Biochemist: How does the starting minibinder sit on its target, a DUF1330 domain-containing protein from Actinomycetota?

Target: MAITPNTEQFAEYAKSDLAGEVVMLNLLRFARTGASEKESGAAAYSRYGDQVTKMVEAQGGTIVWSGRPHHVFIGDPEADQWDAAVLVMYPSREKFIEMVSTPEYNDAHKDRESGLEATVVLACEPAPLFRVLDG

Starting design: NRLRERIRIAKDFARWLRLNPEVPRPRGPGETEDEAVQRFLRALLSVMEYLGASPDELSAFVAAFRESDGDDPFETLIDLFEDWLDEAERRQ

A model of the two together, with the target as the first chain:
């Protein structure tokens, strides 16, 4: 399932030695319909977003940036098209893992799953560009 | 203490597995239950090793799993993993 981590992905993140703030880079492609034909995938995802924004803030996190990709300037116009891009900061890897491991988050996650056709989520270490390119 | 924090994170991972019981199971018609069980076992052993489990502890974990008589091998592995994490925490 391309919309949830698998066991190995979660285990490897749990074993990470990264300290400090983490930024989750989310690329989202919405399903045409959500849990029913009467609801768009974007609407289903919006219910998830409202609930999870509060959970993010409770863990000390924040939405750093969000945007609507409307044009593939470089890349494949079909394969590389995404509907939303969101950067979410958490104070630590531990805070993120704690949040996603709660029953409340996993209940809200069902609306996310029904609203998405595909997603990519990358855990990023914030760093100045010169450090990113050096490594 | 870094090890104590790593154990807490691993306990969160175990809780997530409980809340997402479908995730470690076979991924499609090309993967047998036995293959999925082995994949899951390897992932748990890798976390235990990261937390400092000795070769004897890793062997004992595998032996305990193979000697178990539970109906659901995925739930059995989560049970054994949680037990080991609790013991590791007590040693801190």
């Amino acid at each position: 399932m391309a919309i949830t981590p698998n066991t190995e992905q979660f285990a490897e993140y749990a074993k990470s030695d990264l300290a400090g703030e983490v930024v989750m880079l989310n690329l989202l492609r919405f399903a045409r319909t959500g849990a029913s034909e009467k609801e768009s995938g974007a609407a289903a995802y919006s219910r998830y977003g409202d609930q999870v924004t509060k959970m993010v803030e409770a863990q000390g996190g924040t939405i750093v940036w969000s945007g609507r990709p409307h044009h593939v300037f470089i890349g494949d116009p079909e394969a590389d098209q995404w509907d939303a891009a969101v950067l979410v900061m958490y104070p630590s890897r531990e805070k993120f893992i704690e949040m996603v491991s709660t029953p409340e988050y996993n209940d809200a996650h069902k609306d996310r799953e029904s609203g998405l056709e595909a997603t990519v989520v990358l855990a990023c270490e914030p760093a100045p560009l010169f450090r990113v390119l050096d490594g | 203490n870094r090890l104590r924090e790593r154990i807490r994170i691993a306990k969160d991972f175990a809780r997530w597995l409980r809340l997402n019981p479908e995730v470690p199971r076979p991924r499609g018609p090309g993967e047998t239950e036995d293959e999925a069980v082995q994949r899951f076992l390897r992932a748990l052993l890798s976390v235990m090793e990261y937390l400092g489990a000795s070769p004897d502890e890793l062997s004992a974990f595998v032996a305990a799993f193979r000697e178990s008589d539970g109906d659901d091998p995925f739930e059995t592995l989560i049970d054994l993993f949680e037990d080991w994490l609790d013991e590791a925490e007590r040693r801190q």

Structural biologist: Its first helix lays Ile9, Phe13 and Trp16 across a largely nonpolar patch including target Phe10, Ala11, Ala14 and Ile97. Its second helix meets target Thr7, Glu8, Lys15 and Asp17. All structures and binding outcomes here are computed predictions, not laboratory measurements.

Biochemist: What about changing binder leucine 19 to lysine and tyrosine 50 to phenylalanine? Leu19 touches target Pro103 and Asn106; Tyr50 hydrogen-bonds to target Asp17 and the Lys15 backbone.

Structural biologist: The design scores far below the start, with no reliable placement. Losing either leucine's packing or tyrosine's hydroxyl could be responsible.

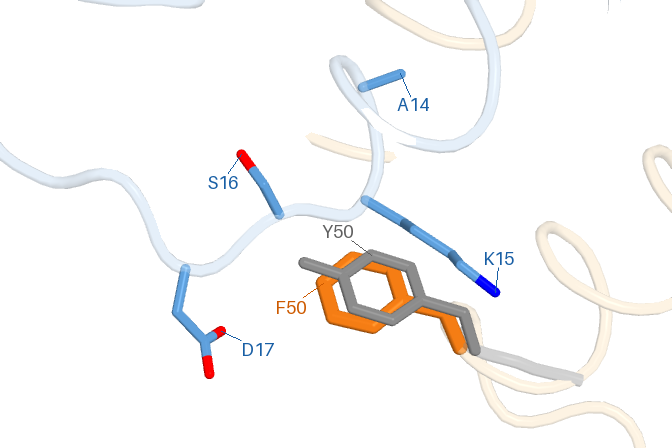
Tyrosine 50 (gray, old) to phenylalanine (orange, new), near target Lys15 and Asp17 (blue). Throughout, dashed lines are the polar contacts of just the one model drawn; the discussion ignores those that don't recur across predictions.

Biochemist: And asparagine 20 to leucine? This loop residue hydrogen-bonds to target Asn106.

Structural biologist: Predicted binding is much weaker, and the pose is uncertain. Leucine's side chain cannot hydrogen-bond, suggesting that this polar link matters.

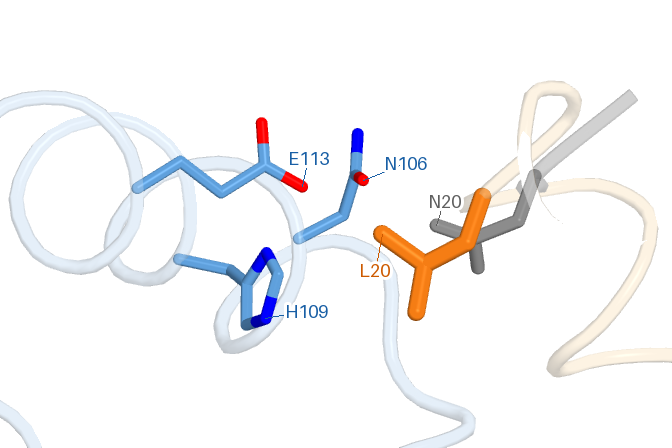
Asparagine 20 to leucine, near target Asn106, His109 and Glu113.

Biochemist: Take isoleucine 9 to alanine, arginine 15 to glutamate and glutamate 22 to aspartate. Ile9 contacts target Ala14, Glu94 and Ile97, Arg15 grazes target Ser101, and Glu22 has no lasting contact.

Structural biologist: That comes out far behind in the prediction, without a convincing pose. Alanine may leave a cavity, though the three effects cannot be separated.

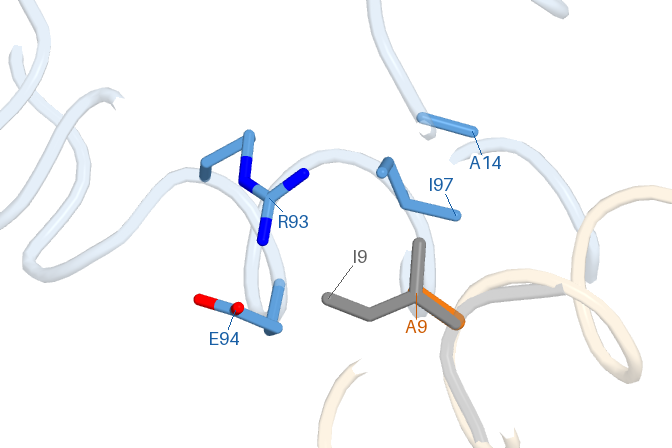
Isoleucine 9 to alanine, near target Ala14, Glu94 and Ile97.

Biochemist: What does leucine 19 to asparagine do alone, beside target Pro103 and Asn106?

Structural biologist: It scores below the start. Asn19 still touches target Asn106 but loses Pro103, whose ring probably prefers a nonpolar neighbor.

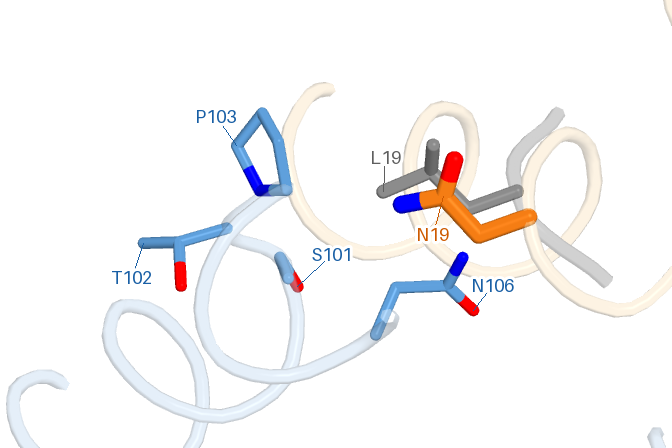
Leucine 19 to asparagine, near target Pro103 and Asn106.

Biochemist: And phenylalanine 13 to leucine? The ring rests against target Phe10 and Ala11.

Structural biologist: Predicted binding is far weaker, with no dependable pose. Leucine is hydrophobic too, so the ring's size and flatness seem important.

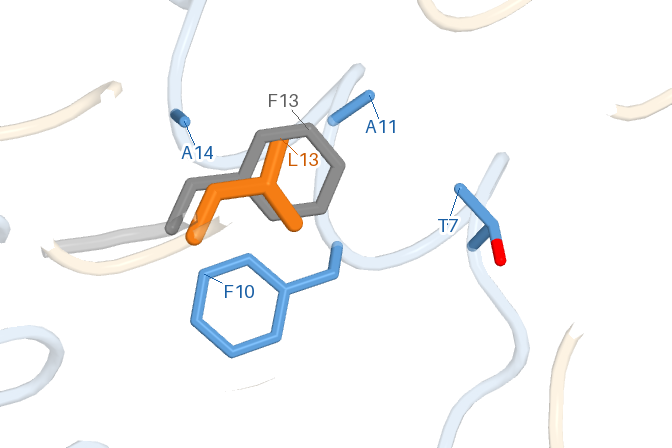
Phenylalanine 13 to leucine, near target Phe10 and Ala11.

Biochemist: How about aspartate 12 to tyrosine, phenylalanine 40 to valine and serine 46 to phenylalanine? The originals contact target Ser101, Thr7 and Lys15, respectively.

Structural biologist: This design scores far below the start and cannot be placed confidently. Valine may lose packing, or Phe46 may crowd target Lys15 where serine hydrogen-bonds, but no replacement is isolated.

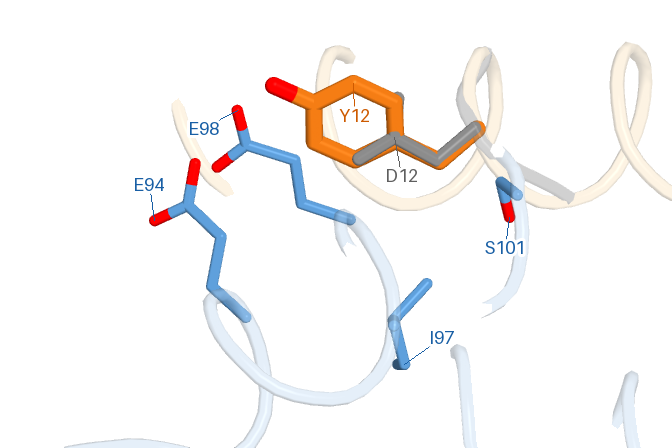
Aspartate 12 to tyrosine, near target Ile97 and Ser101.

Biochemist: What about tryptophan 16 to valine? Trp16 spans target Pro5, Phe10 and Ser101.

Structural biologist: It falls far behind in the prediction. Val16 touches target Phe10, Val100 and Ser101 but misses Pro5, and target Ser101 trades its hydrogen bond with binder Asp12 for one with binder Arg15. Valine is probably too small to cover this surface.

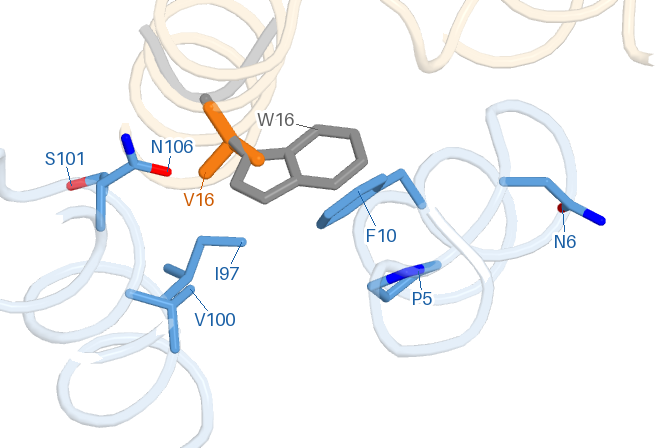
Tryptophan 16 to valine, near target Pro5, Phe10, Val100 and Ser101.

Biochemist: And proline 26 to glutamate, at a loop position without persistent target contact?

Structural biologist: It scores above the start and becomes the current lead, so Glu26 carries forward. Glutamate makes no lasting contact either, leaving the gain unexplained.

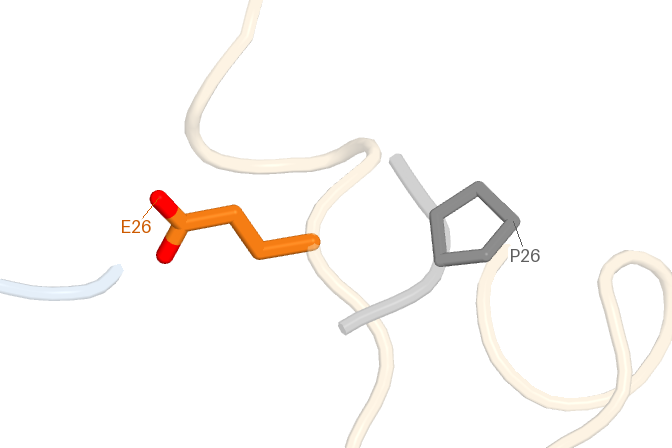
Proline 26 to glutamate, with no target residue close enough to draw.

Biochemist: Consider isoleucine 9 to phenylalanine, valine 23 to phenylalanine and tyrosine 50 to glutamate. Ile9 sits against target Ala14 and Ile97, Val23 against target Asn6, and Tyr50 against target Lys15 and Asp17.

Structural biologist: The design scores far below the current lead, with no trustworthy pose. The new rings may crowd their sites, and glutamate may repel target Asp17.

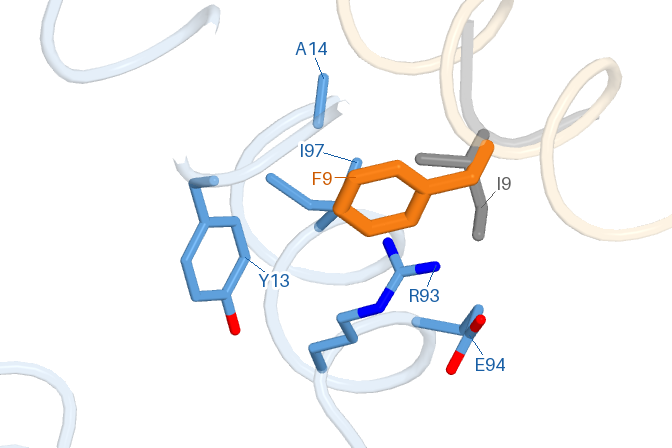
Isoleucine 9 to phenylalanine, near target Ala14, Glu94 and Ile97.

Biochemist: What of leucine 19 to glutamate, asparagine 20 to threonine and valine 47 to aspartate? The first two meet target Asn106; Val47 touches target Ala11 and Lys15.

Structural biologist: Predicted binding is much weaker, and the placement is unresolved. Burying charges at two hydrophobic positions is probably costly, and threonine may miss asparagine's hydrogen bond.

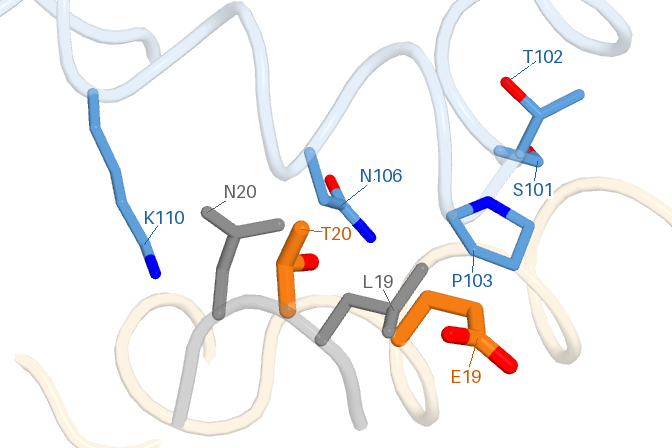
Leucine 19 to glutamate and asparagine 20 to threonine, near target Pro103 and Asn106.

Biochemist: And isoleucine 9 to tyrosine with arginine 39 to tyrosine? Ile9 lies on the nonpolar patch, while Arg39 forms a salt bridge with target Glu8.

Structural biologist: The pair comes out far behind in the prediction, lacking a reliable pose. Excess bulk at position 9, the missing charge at 39, or both could explain it.

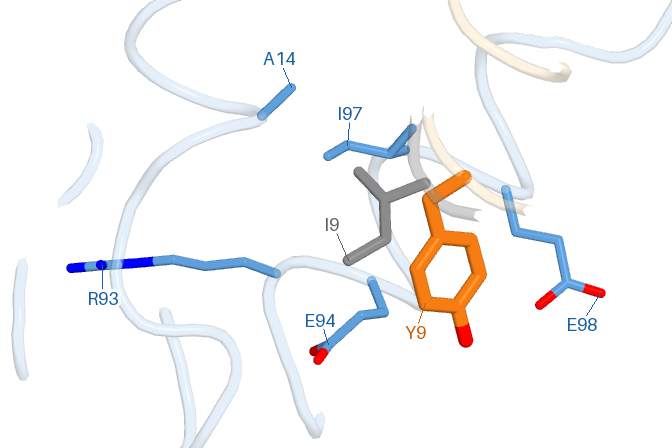
Isoleucine 9 to tyrosine, near target Ala14, Glu94 and Ile97.

Biochemist: How about aspartate 12 to tyrosine with leucine 51 to alanine? Asp12 touches target Ser101 and makes a backbone hydrogen bond there; Leu51 has no regular target partner.

Structural biologist: Predicted binding is stronger, and both replacements join the current lead. Tyr12 lies against target Glu94, Ile97 and Glu98. Binder Glu5 and Arg8 gain salt bridges to target Arg93 and Glu94, respectively, and Tyr50 hydrogen-bonds to target Arg93, although Ile9 loses target Ile97. The ring's broader packing plausibly helps, but Ala51 may contribute. Tyr12's earlier setback now seems more likely due to its companions.

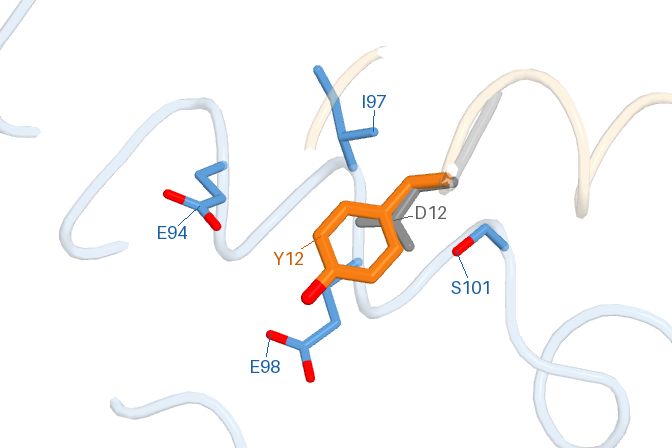
Aspartate 12 to tyrosine, near target Glu94, Ile97 and Glu98.

Biochemist: Take arginine 39 to alanine and tyrosine 50 to isoleucine. Arg39 pairs with target Glu8, and Tyr50 hydrogen-bonds to target Asp17 and Arg93.

Structural biologist: That scores below the current lead. Ala39 only brushes target Glu8, while Ile50 touches target Lys15 without hydrogen bonds. The lost polar links probably outweigh new packing by binder Ile9 and Val47.

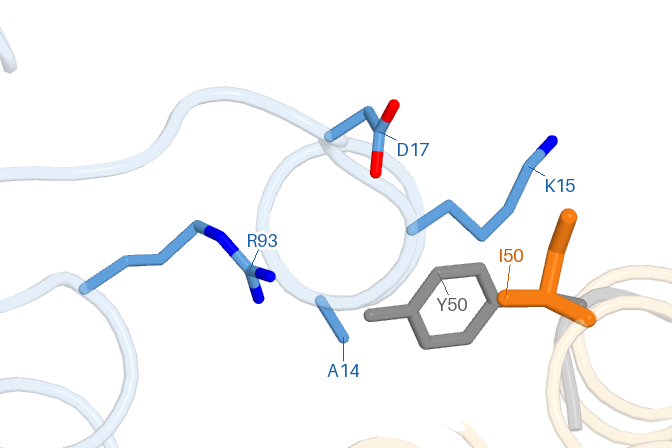
Tyrosine 50 to isoleucine, near target Lys15, Asp17 and Arg93.

Biochemist: And proline 24 to isoleucine? This loop residue just grazes target Thr7.

Structural biologist: Predicted binding is essentially unchanged, so proline stays. Ile24 is just as peripheral, which may explain why. Binder Trp16 gains contact with target Thr7, while binder Glu5 loses its salt bridge.

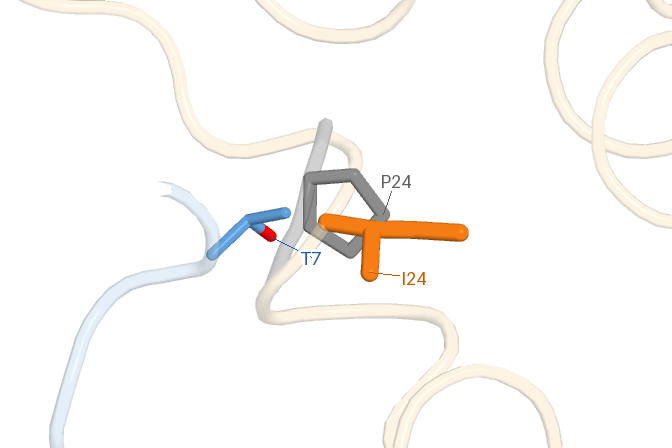
Proline 24 to isoleucine, near target Thr7.

Biochemist: What about glutamine 38 to glutamate, alanine 43 to threonine and tyrosine 50 to histidine, all in the second helix? Gln38 has no stable target contact, Ala43 skims target Thr7 and Ala11, and Tyr50 meets target Lys15, Asp17 and Arg93.

Structural biologist: This design comes out ahead in the prediction and becomes the current lead. Thr43 settles against target Thr7. His50 hydrogen-bonds to target Asp17 and the Lys15 backbone, giving up Arg93, while Glu38 stays out of contact. Binder Ile9 and Val47 regain target Ile97 and Lys15, respectively. Closer packing with hydrogen bonding preserved may explain the gain, but no single replacement can claim it.

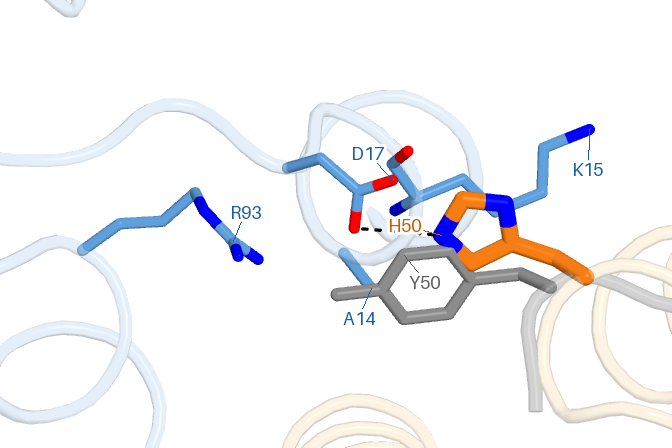
Tyrosine 50 to histidine, near target Lys15, Asp17 and Arg93.

Biochemist: Consider arginine 6 to histidine, phenylalanine 13 to valine and arginine 39 to lysine. The arginines form salt bridges with target Asp17 and Glu8, respectively; Phe13 covers target Thr7, Phe10 and Ala11.

Structural biologist: It scores far below the current lead. His6 hardly reaches target Asp17, Val13 keeps only target Phe10, and Lys39 touches target Glu8 without a salt bridge. Reduced packing and lost charge pairing could both contribute.

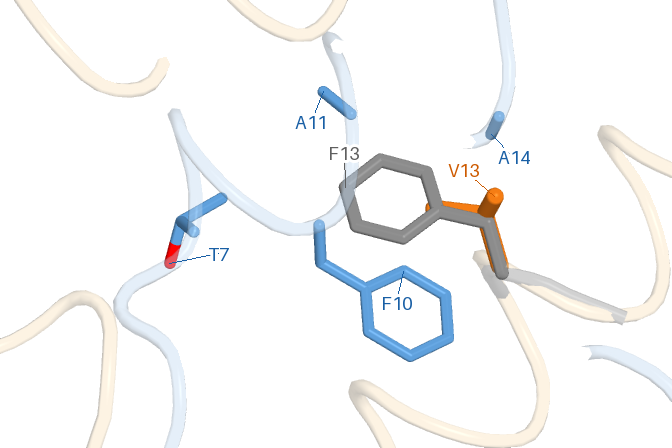
Phenylalanine 13 to valine, near target Thr7, Phe10 and Ala11.

Biochemist: And glutamate 5 to lysine, phenylalanine 13 to leucine and serine 46 to threonine? Glu5 pairs with target Arg93 near Glu94, Phe13 covers the same patch, and Ser46 hydrogen-bonds to target Lys15.

Structural biologist: Predicted binding is far weaker. Lys5 brings positive charge beside target Arg93, Leu13 loses target Thr7, and Thr46 keeps the hydrogen bond. Binder Tyr12 also loses target Glu94, and His50 its bond to target Asp17. Leu13 is a likely culprit, given its earlier effect alone, and charge repulsion may add to the loss.

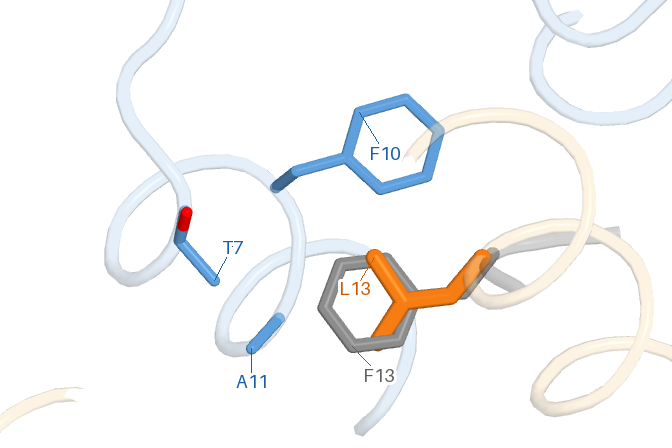
Phenylalanine 13 to leucine, near target Thr7, Phe10 and Ala11.

Biochemist: Which design comes out best overall?

Structural biologist: The current lead, carrying Tyr12, Glu26, Glu38, Thr43, His50 and Ala51. It scores far above the start, and its interface is confidently predicted.

Final design: NRLRERIRIAKYFARWLRLNPEVPRERGPGETEDEAVERFLRTLLSVMEHAGASPDELSAFVAAFRESDGDDPFETLIDLFEDWLDEAERRQ

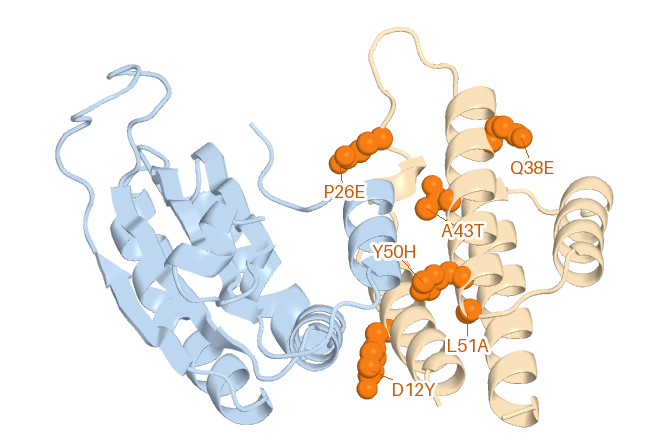
The final complex, with the target pale blue, the binder pale orange and side chains differing from the start as orange spheres.

Biochemist: So what does this target want from a binder?

Structural biologist: The predictions favor a hydrophobic face on the first helix: isoleucine at 9, large aromatics at 13 and 16 around target Phe10, and leucine at 19 against target Pro103. Asn20 follows with a hydrogen bond to target Asn106. The evidence is clearest at 13, 16, 19 and 20, each changed alone.

Around that face, they favor complementary charges, with binder Glu5, Arg6, Arg8 and Arg39 opposite target Arg93, Asp17, Glu94 and Glu8. Tyrosine at 12, threonine at 43, nonpolar side chains at 40 and 47, and hydrogen-bonding ones at 46 and 50 also fit, though only combined replacements support them. They disfavor shrinking the central aromatics or removing Asn20's amide, and probably also resizing Ile9, putting charges on hydrophobic contacts or breaking the surrounding salt bridges.